Substitutions in a minibinder against a bacterial helix-turn-helix protein

The target was a bacterial DNA-binding helix-turn-helix protein.

Target sequence: MWLRSKKEFMKKFGKRVKMFRLLTNLTQEQLAEKCDCSAQTISGIETGYSFPSSNILFKLAEILEVSPAEFFKFENVSGKEINSMVQQLSEEFVNLSEEQQKIMIKIMKVL

Starting minibinder sequence: SIAADDGASPGERLRRRHIASRFIARAVERIGPDNEERLIDDVVRIISAIFGLDRRRAAEAKRKLERVLL

In silico complex, binder last:
């Protein structure tokens, strides 16, 4: 039971690292260079074969511009997290011009 | 919708939609209004990363976005 839970944790963690790397439009090689590690290290993390050291974890968070907490968010969403989501989205949305807001709404409607 | 991952929990779907919304908003802010094709490509990359779209679903998403933005 523990081994299966740990293996599942490692894979879910790696999938979120990969998601944020792709969102940042970086290759594994580019991310590795910015983290001062090998591309094999990044690949191993993303596939769940290894877990980053604390130094690499904080570098990943810095380079990918997310809180380290984001890598661990594979559980259910709390009420506090929902409130934070609404606030963050509202702040980003109101910073858009009226034309940009219309474009964003069109995009979100087809999702 | 593109977010139709039947295996995801309600919380996971909400989190994915929130991340998509944030990154799409940043793409809209960064990319000028006269560059709709570049915006579409960026949005397709974003949603493909978040929702795990294969090549066929990504192409479908691109066509839908072209219809509403071009």
């Amino acid at each position: 039971m523990w081994l299966r839970s740990k293996k599942e944790f490692m894979k879910k963690f790696g999938k979120r690292v990969k998601m944020f790397r792709l969102l940042t439009n970086l290759t594994q090689e580019q991310l590795a260079e910015k983290c001062d590690c090998s591309a094999q290290t990044i690949s191993g993390i993303e596939t769940g074969y290894s877990f980053p050291s604390s130094n690499i974890l904080f570098k990943l968070a810095e380079i990918l511009e997310v809180s380290p907490a984001e890598f661990f968010k594979f559980e259910n969403v709390s009420g506090k997290e929902i409130n934070s989501m609404v606030q963050q989205l509202s702040e980003e949305f109101v910073n858009l011009s009226e034309e940009q807001q219309k474009i964003m709404i069109k995009i979100m409607k087809v999702l | 919708s593109i977010a139709a991952d039947d295996g995801a929990s309600p919380g996971e779907r909400l989190r994915r939609r929130h991340i998509a919304s944030r990154f799409i908003a940043r793409a809209v802010e960064r990319i000028g209004p006269d560059n709709e094709e570049r915006l579409i490509d960026d949005v397709v990359r974003i949603i493909s990363a978040i929702f795990g779209l294969d090549r066929r679903r990504a192409a479908e998403a691109k066509r839908k976005l072209e219809r509403v933005l071009l």

All structures and binding effects below were computed rather than measured, so each is a prediction.

Variant 1. L14→G, I46→M and V68→R altered one residue in each of the binder's three helices. L14 had rested against target I82 and M85, I46 against target L23, and V68 against target V110. Given these substitutions, the variant was expected to fall far short of the starting design in binding the target. It could not be placed reliably on the target, so its contacts were unknown. Glycine removes a side chain and destabilizes helices, and arginine brings charge to a nonpolar contact, but no single cause was isolated. The starting sequence remained the working design.

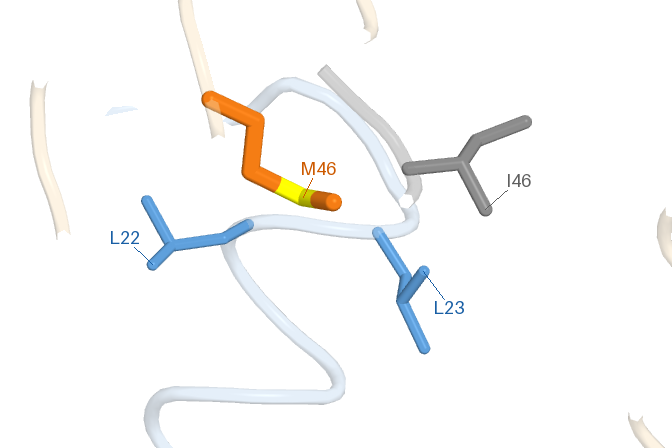
I46→M near target L22 and L23, overlaid on the earlier design's pose, with the old side chain gray, the new one orange and target residues blue. Dashes in these pictures mark polar contacts in a single prediction; the text follows the consensus of the predictions, so the two can differ.

Variant 2. F23→Y added a hydroxyl to a helix 1 ring that lay against target L23. Predicted binding strength for this variant was higher than for the working design. Tyrosine kept the L23 contact, and elsewhere binder P33 came to touch target I103. No hydrogen bond from the hydroxyl to the target appeared, so the gain may have reflected a small change in how the binder sat. F23→Y was carried forward.

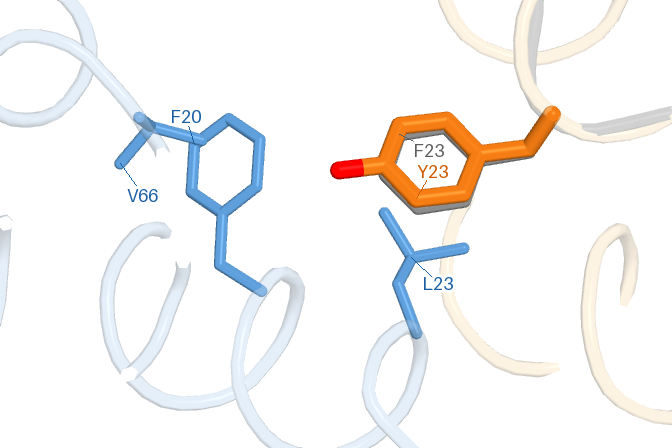
F23→Y beside target F20, L23 and V66.

Variant 3. L14→E, R45→Q and L65→F were made together. L14 had contacted target I82 and M85, and L65 in helix 3 had met target I107 and V110. R45 in helix 2 had hydrogen-bonded to the backbone of target L22 and L23 while leaning on N25. Bearing these substitutions, the binder was predicted to bind far less strongly. No dependable arrangement of the complex emerged, and the variant was dropped. A carboxylate at the hydrophobic site of L14 was a plausible cause, though either other change could have contributed.

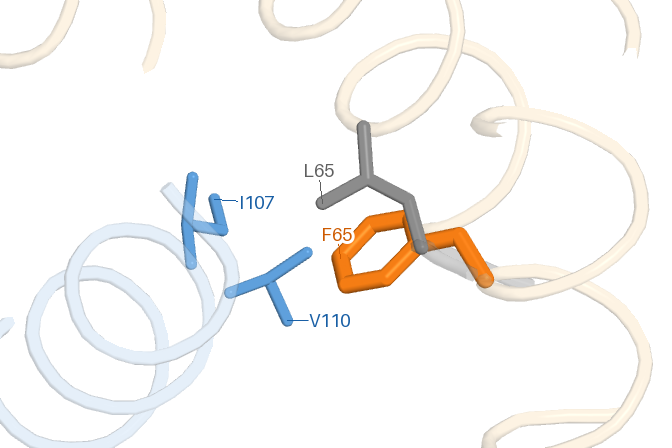
L65→F near target I107 and V110, overlaid on the earlier design's pose.

Variant 4. Y23→M was combined with E60→R and K64→A in helix 3. Y23 had touched target L23 and K64 target V110, while E60 had no consistent partner on the target. Given this combination, the variant was expected to bind far more weakly than the working design. Its position on the target was uncertain, so contacts could not show whether the lost ring, the reversed charge or the shortened lysine mattered most. None was kept.

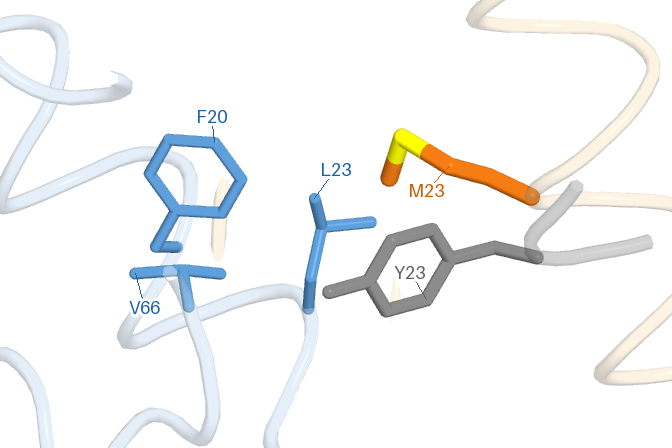
Y23→M near target F20, L23 and V66, overlaid on the earlier design's pose.

Variant 5. R22→K, Y23→R and I24→V changed consecutive residues of helix 1. R22 had formed a hydrogen bond with target Q88 and a salt bridge with target E92, Y23 had met target L23, and I24 target I107. Modelled binding strength seemed about level with the working design, which was retained. K22 kept the hydrogen bond but lost the salt bridge, R23 still lay against L23, and V24 reached target M108 as well as I107. Binder P33 left target I103, and binder R45 lost its bond to target L22. Gains and losses may have offset one another, or these contacts may have mattered little.

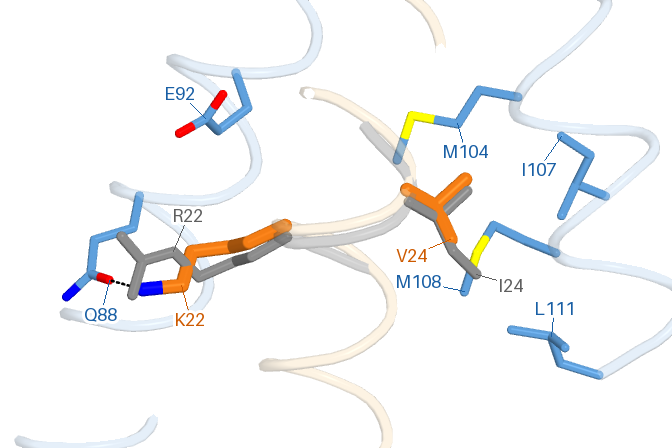
R22→K and I24→V with target Q88, E92, M104, I107, M108 and L111.

Variant 6. K64→R exchanged one basic residue for another where helix 3 touched target V110. Bearing this substitution, the binder was computed to bind with essentially unchanged strength. Arginine made the same contact, probably because either side chain can offer valine a stretch of methylene groups. The working design kept lysine.

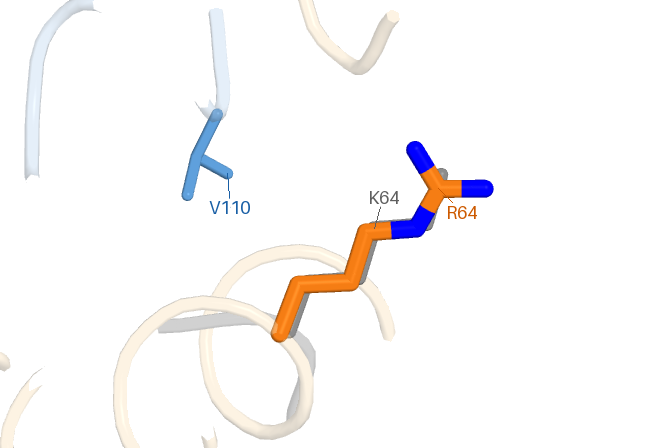
K64→R beside target V110.

Variant 7. I2→L lay in the binder's N-terminal loop, where isoleucine had rested on target V110 and L111. Given I2→L, the variant was expected to roughly equal the working design in binding the target. Leucine held only L111, which suggested that the V110 contact was dispensable here. The substitution was not adopted at this step.

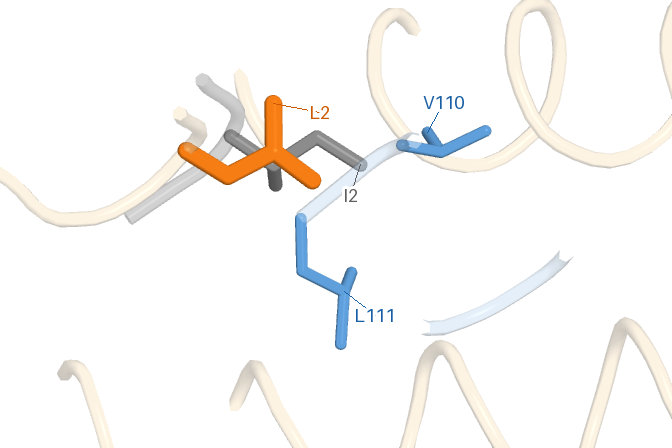
I2→L beside target V110 and L111.

Variant 8. L53→Y replaced a loop residue that made no lasting contact with the target. Predicted binding strength was about the same as for the working design. Tyrosine found no partner either, the likely reason for its small effect, although binder I2 lost touch with target V110. Leucine stayed.

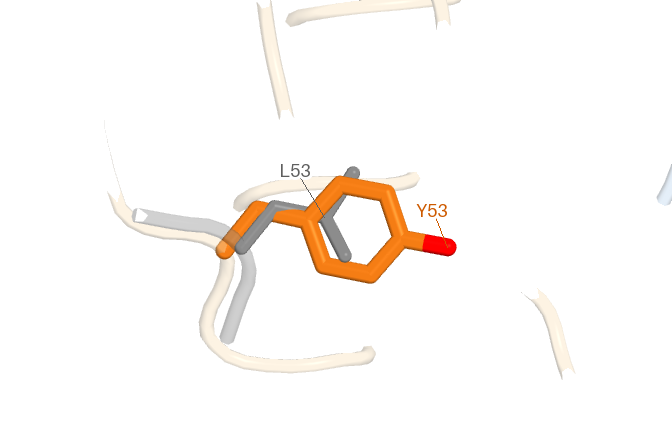
L53→Y, with no target residue near enough to be drawn.

Variant 9. D42→E lengthened an acidic side chain in helix 2 that had no stable contact with the target. Bearing this substitution, the binder was predicted to bind more strongly. E42 did not engage the target either, but binder R17 gained a hydrogen bond to the backbone of target L111. Glutamate favors helices more than aspartate does, so a steadier helix 2 was one possible reason; local contacts offered no explanation. D42→E joined the working design.

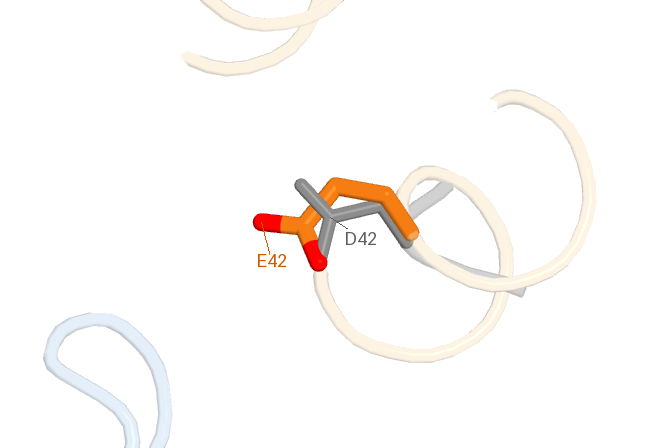
D42→E, with no target residue within drawing range.

Variant 10. E29→R reversed a charge near the end of helix 1, where glutamate had leaned on target L96. Given this reversal, the variant was expected to bind about as well as the working design. R29 touched target N95 and L96, and its backbone hydrogen-bonded to target Q100, but binder R22 lost its packing and salt bridge with target E92. These changes may have cancelled, and E29 was retained.

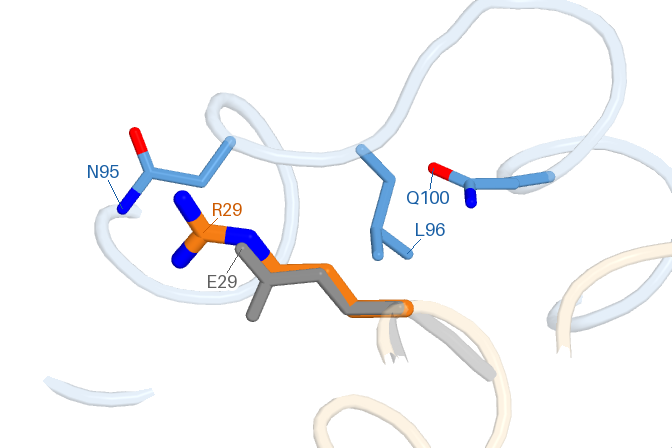
E29→R with target N95, L96 and Q100.

Variant 11. Y23→A cut the ring that lay against target L23 back to a methyl group. Computed binding strength was lower than for the working design. Alanine only grazed L23. Binder I19 gained contact with target F20, but binder L14 parted from target V77 and binder P33 from target I103. Position 23 apparently needed a larger side chain to cover L23, and tyrosine stayed.

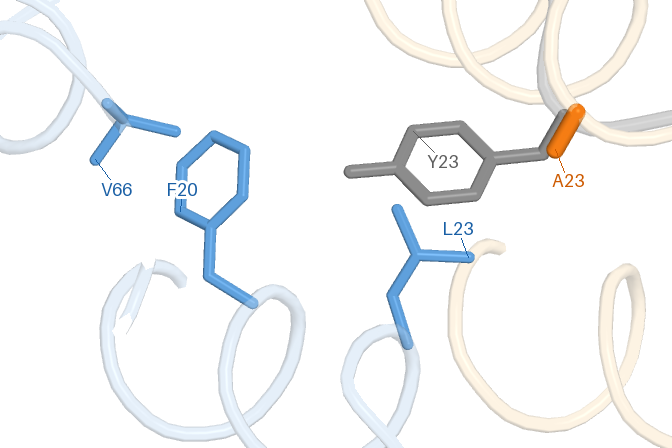
Y23→A beside target F20, L23 and V66.

Variant 12. L14→S placed a small polar residue in helix 1 where leucine had nestled among target V77, I82 and M85. Bearing L14→S, the binder was predicted to bind far less strongly. Serine scarcely reached M85, and a new hydrogen bond from binder R15 to the backbone of target K73 did not compensate. This lone substitution showed the importance of L14, probably as a hydrophobic anchor, and agreed with variants 1 and 3, which also lacked it. Leucine was kept.

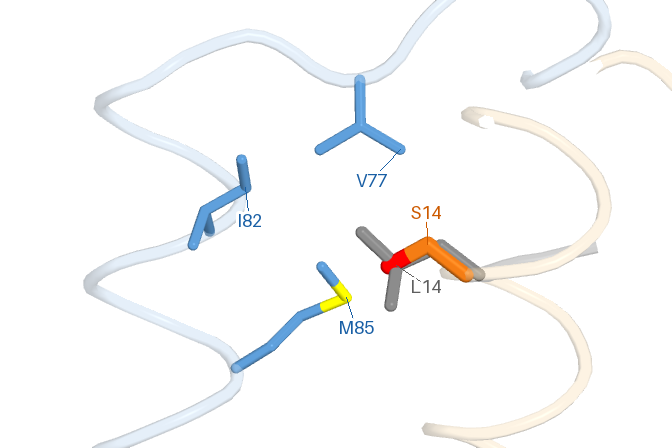
L14→S with target V77, I82 and M85.

Variant 13. R45→A removed the helix 2 side chain that hydrogen-bonded to the backbone of target L22 and L23 and touched N25. Given R45→A, the variant was expected to fall short of the working design in binding, and it was set aside. Alanine made no persistent contact with the target. Arginine had probably been satisfying backbone carbonyls left exposed at the end of a target helix.

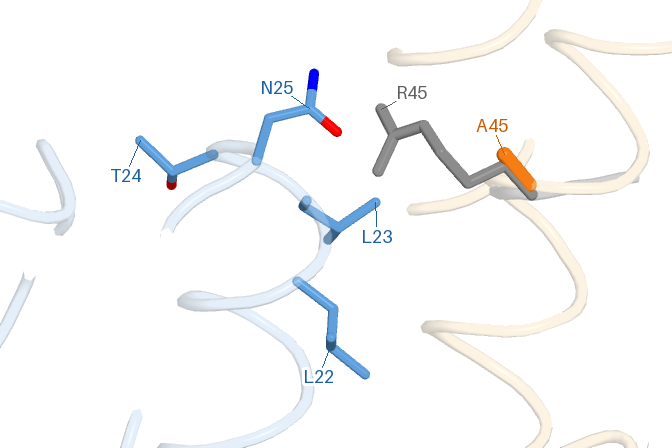
R45→A with target L22, L23, T24 and N25.

Variant 14. R45→E put an acid in place of the same arginine, the partner of target L22, L23 and N25. Predicted binding strength was lower than for the working design. Glutamate merely brushed N25. Its carboxylate cannot donate hydrogen bonds to carbonyls, so both replacements suggested that the site preferred a long, positively charged donor. R45 remained.

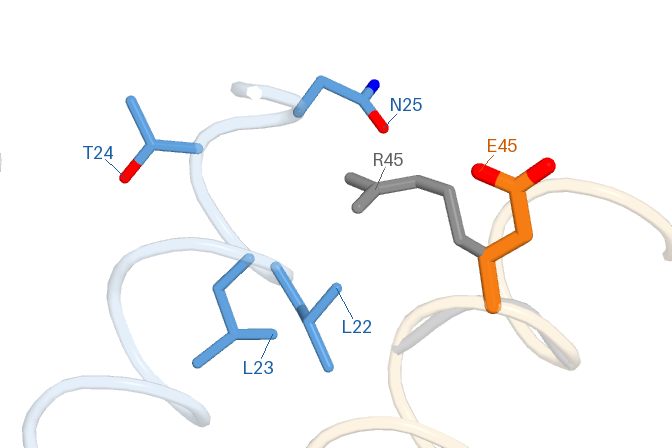
R45→E with target L22, L23, T24 and N25.

Variant 15. I2→L and A3→T in the N-terminal loop accompanied H18→Y in helix 1. I2 had touched target V110 and L111, sharing a backbone hydrogen bond with V110, and A3 had grazed L111. H18 had rested on target M85 and hydrogen-bonded to Q88. Bearing these substitutions, the binder was modelled to bind more strongly. Y18 gave up the hydrogen bond but spread across target M85, Q88 and L89. L2 touched only L111, and T3 stayed marginal. Binder L14 lost target V77, and binder R17 its bond to target L111. The broader aromatic contact was a plausible source of the gain, since I2→L alone had been neutral, but H18→Y was never tested separately. All three entered the working design.

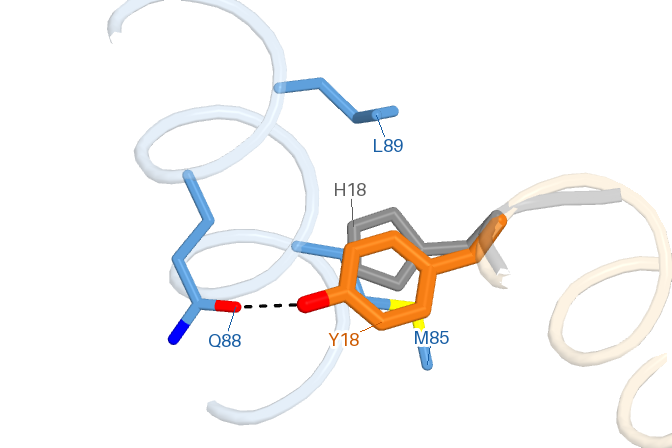
H18→Y with target M85, Q88 and L89.

Variant 16. L2→M, R15→K and A49→T came together. L2 had touched target L111, and A49 in helix 2 target L22 and L23. R15 in helix 1 had lain along target K73 and V77, hydrogen-bonded to the backbone of E75 and N76, and formed a salt bridge with E81. Given these substitutions, the variant was expected to fall far below the working design in binding, and it was discarded. K15 bonded to the backbone of K73 and E75 but lost N76 and the salt bridge. M2 added packing and a backbone hydrogen bond with target V110, and T49 kept alanine's partners. Binder I19 met target F20, while binder L39, I47 and I50 lost target I107, L111 and M19, respectively. Lysine's smaller bonding capacity, or displacement of helix 2 by the bulkier threonine, could have been responsible.

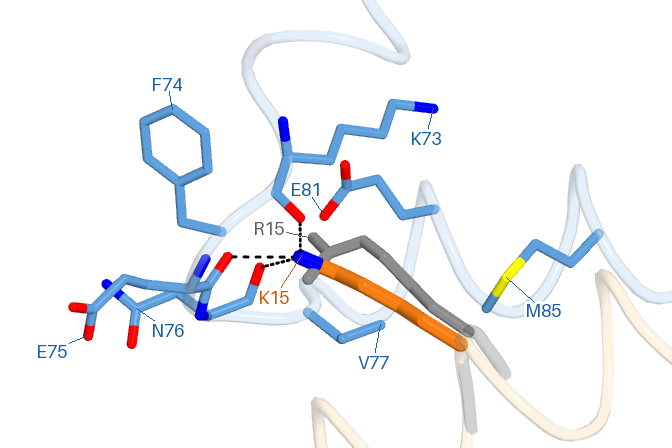
R15→K with target K73, E75, N76, V77 and E81 among the surrounding residues.

Variant 17. I19→L and Y23→F in helix 1 were combined with K64→R. I19 had only skimmed target R16, M19, F20 and L23, Y23 had lain against L23, and K64 had grazed target V110. Predicted binding strength was lower than for the working design, which stood. L19 settled on target M19, F23 on L23 and R64 on V110, while binder L2 lost target L111. Undoing F23→Y was a reasonable suspect in light of variants 2 and 6, though I19→L was never tested alone.

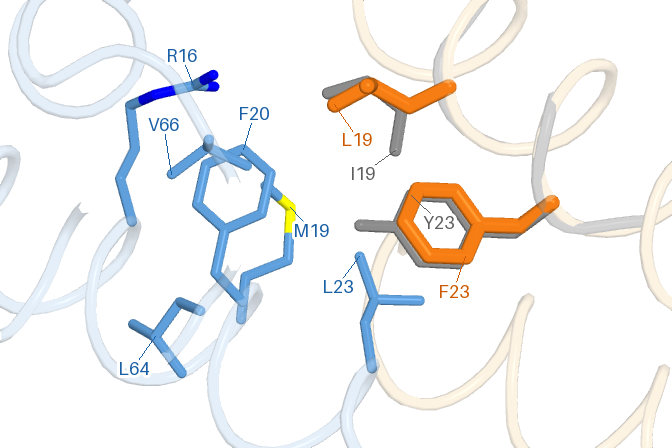
I19→L and Y23→F with target R16, M19, F20, L23, L64 and V66.

The best design overall was variant 15, which carried I2→L, A3→T, H18→Y, F23→Y and D42→E. Its interface was modelled with confidence, and its predicted binding was far stronger than that of the starting design.

Final sequence: SLTADDGASPGERLRRRYIASRYIARAVERIGPDNEERLIDEVVRIISAIFGLDRRRAAEAKRKLERVLL

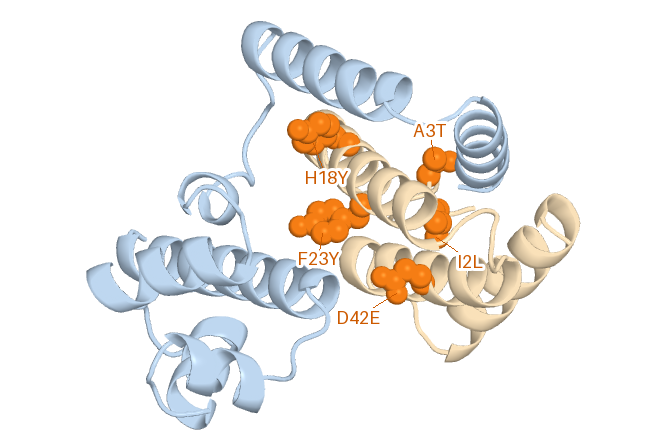
The whole final complex, with the target pale blue, the binder pale orange and side chains that differ from the start as orange spheres.

Against this target, the predictions favored hydrophobic packing supported by arginines that reached the target's backbone. In binder helix 1, they favored leucine at 14 against target I82 and M85, tyrosine at 23 against target L23 and, less certainly, tyrosine at 18 across target M85, Q88 and L89. Arginine was preferred at binder position 45, and probably at 15. Nonpolar binder residues at 24, 39, 43, 65 and 69 surrounded target I107, and those at 46, 49 and 50 covered target L23, although none was tested alone. Glutamate was preferred to aspartate at 42 despite making no steady contact, while the single substitutions at 2, 29, 53 and 64 made little difference. The predictions argued most clearly against a small polar residue at 14, alanine at 23, and alanine or an acid at 45.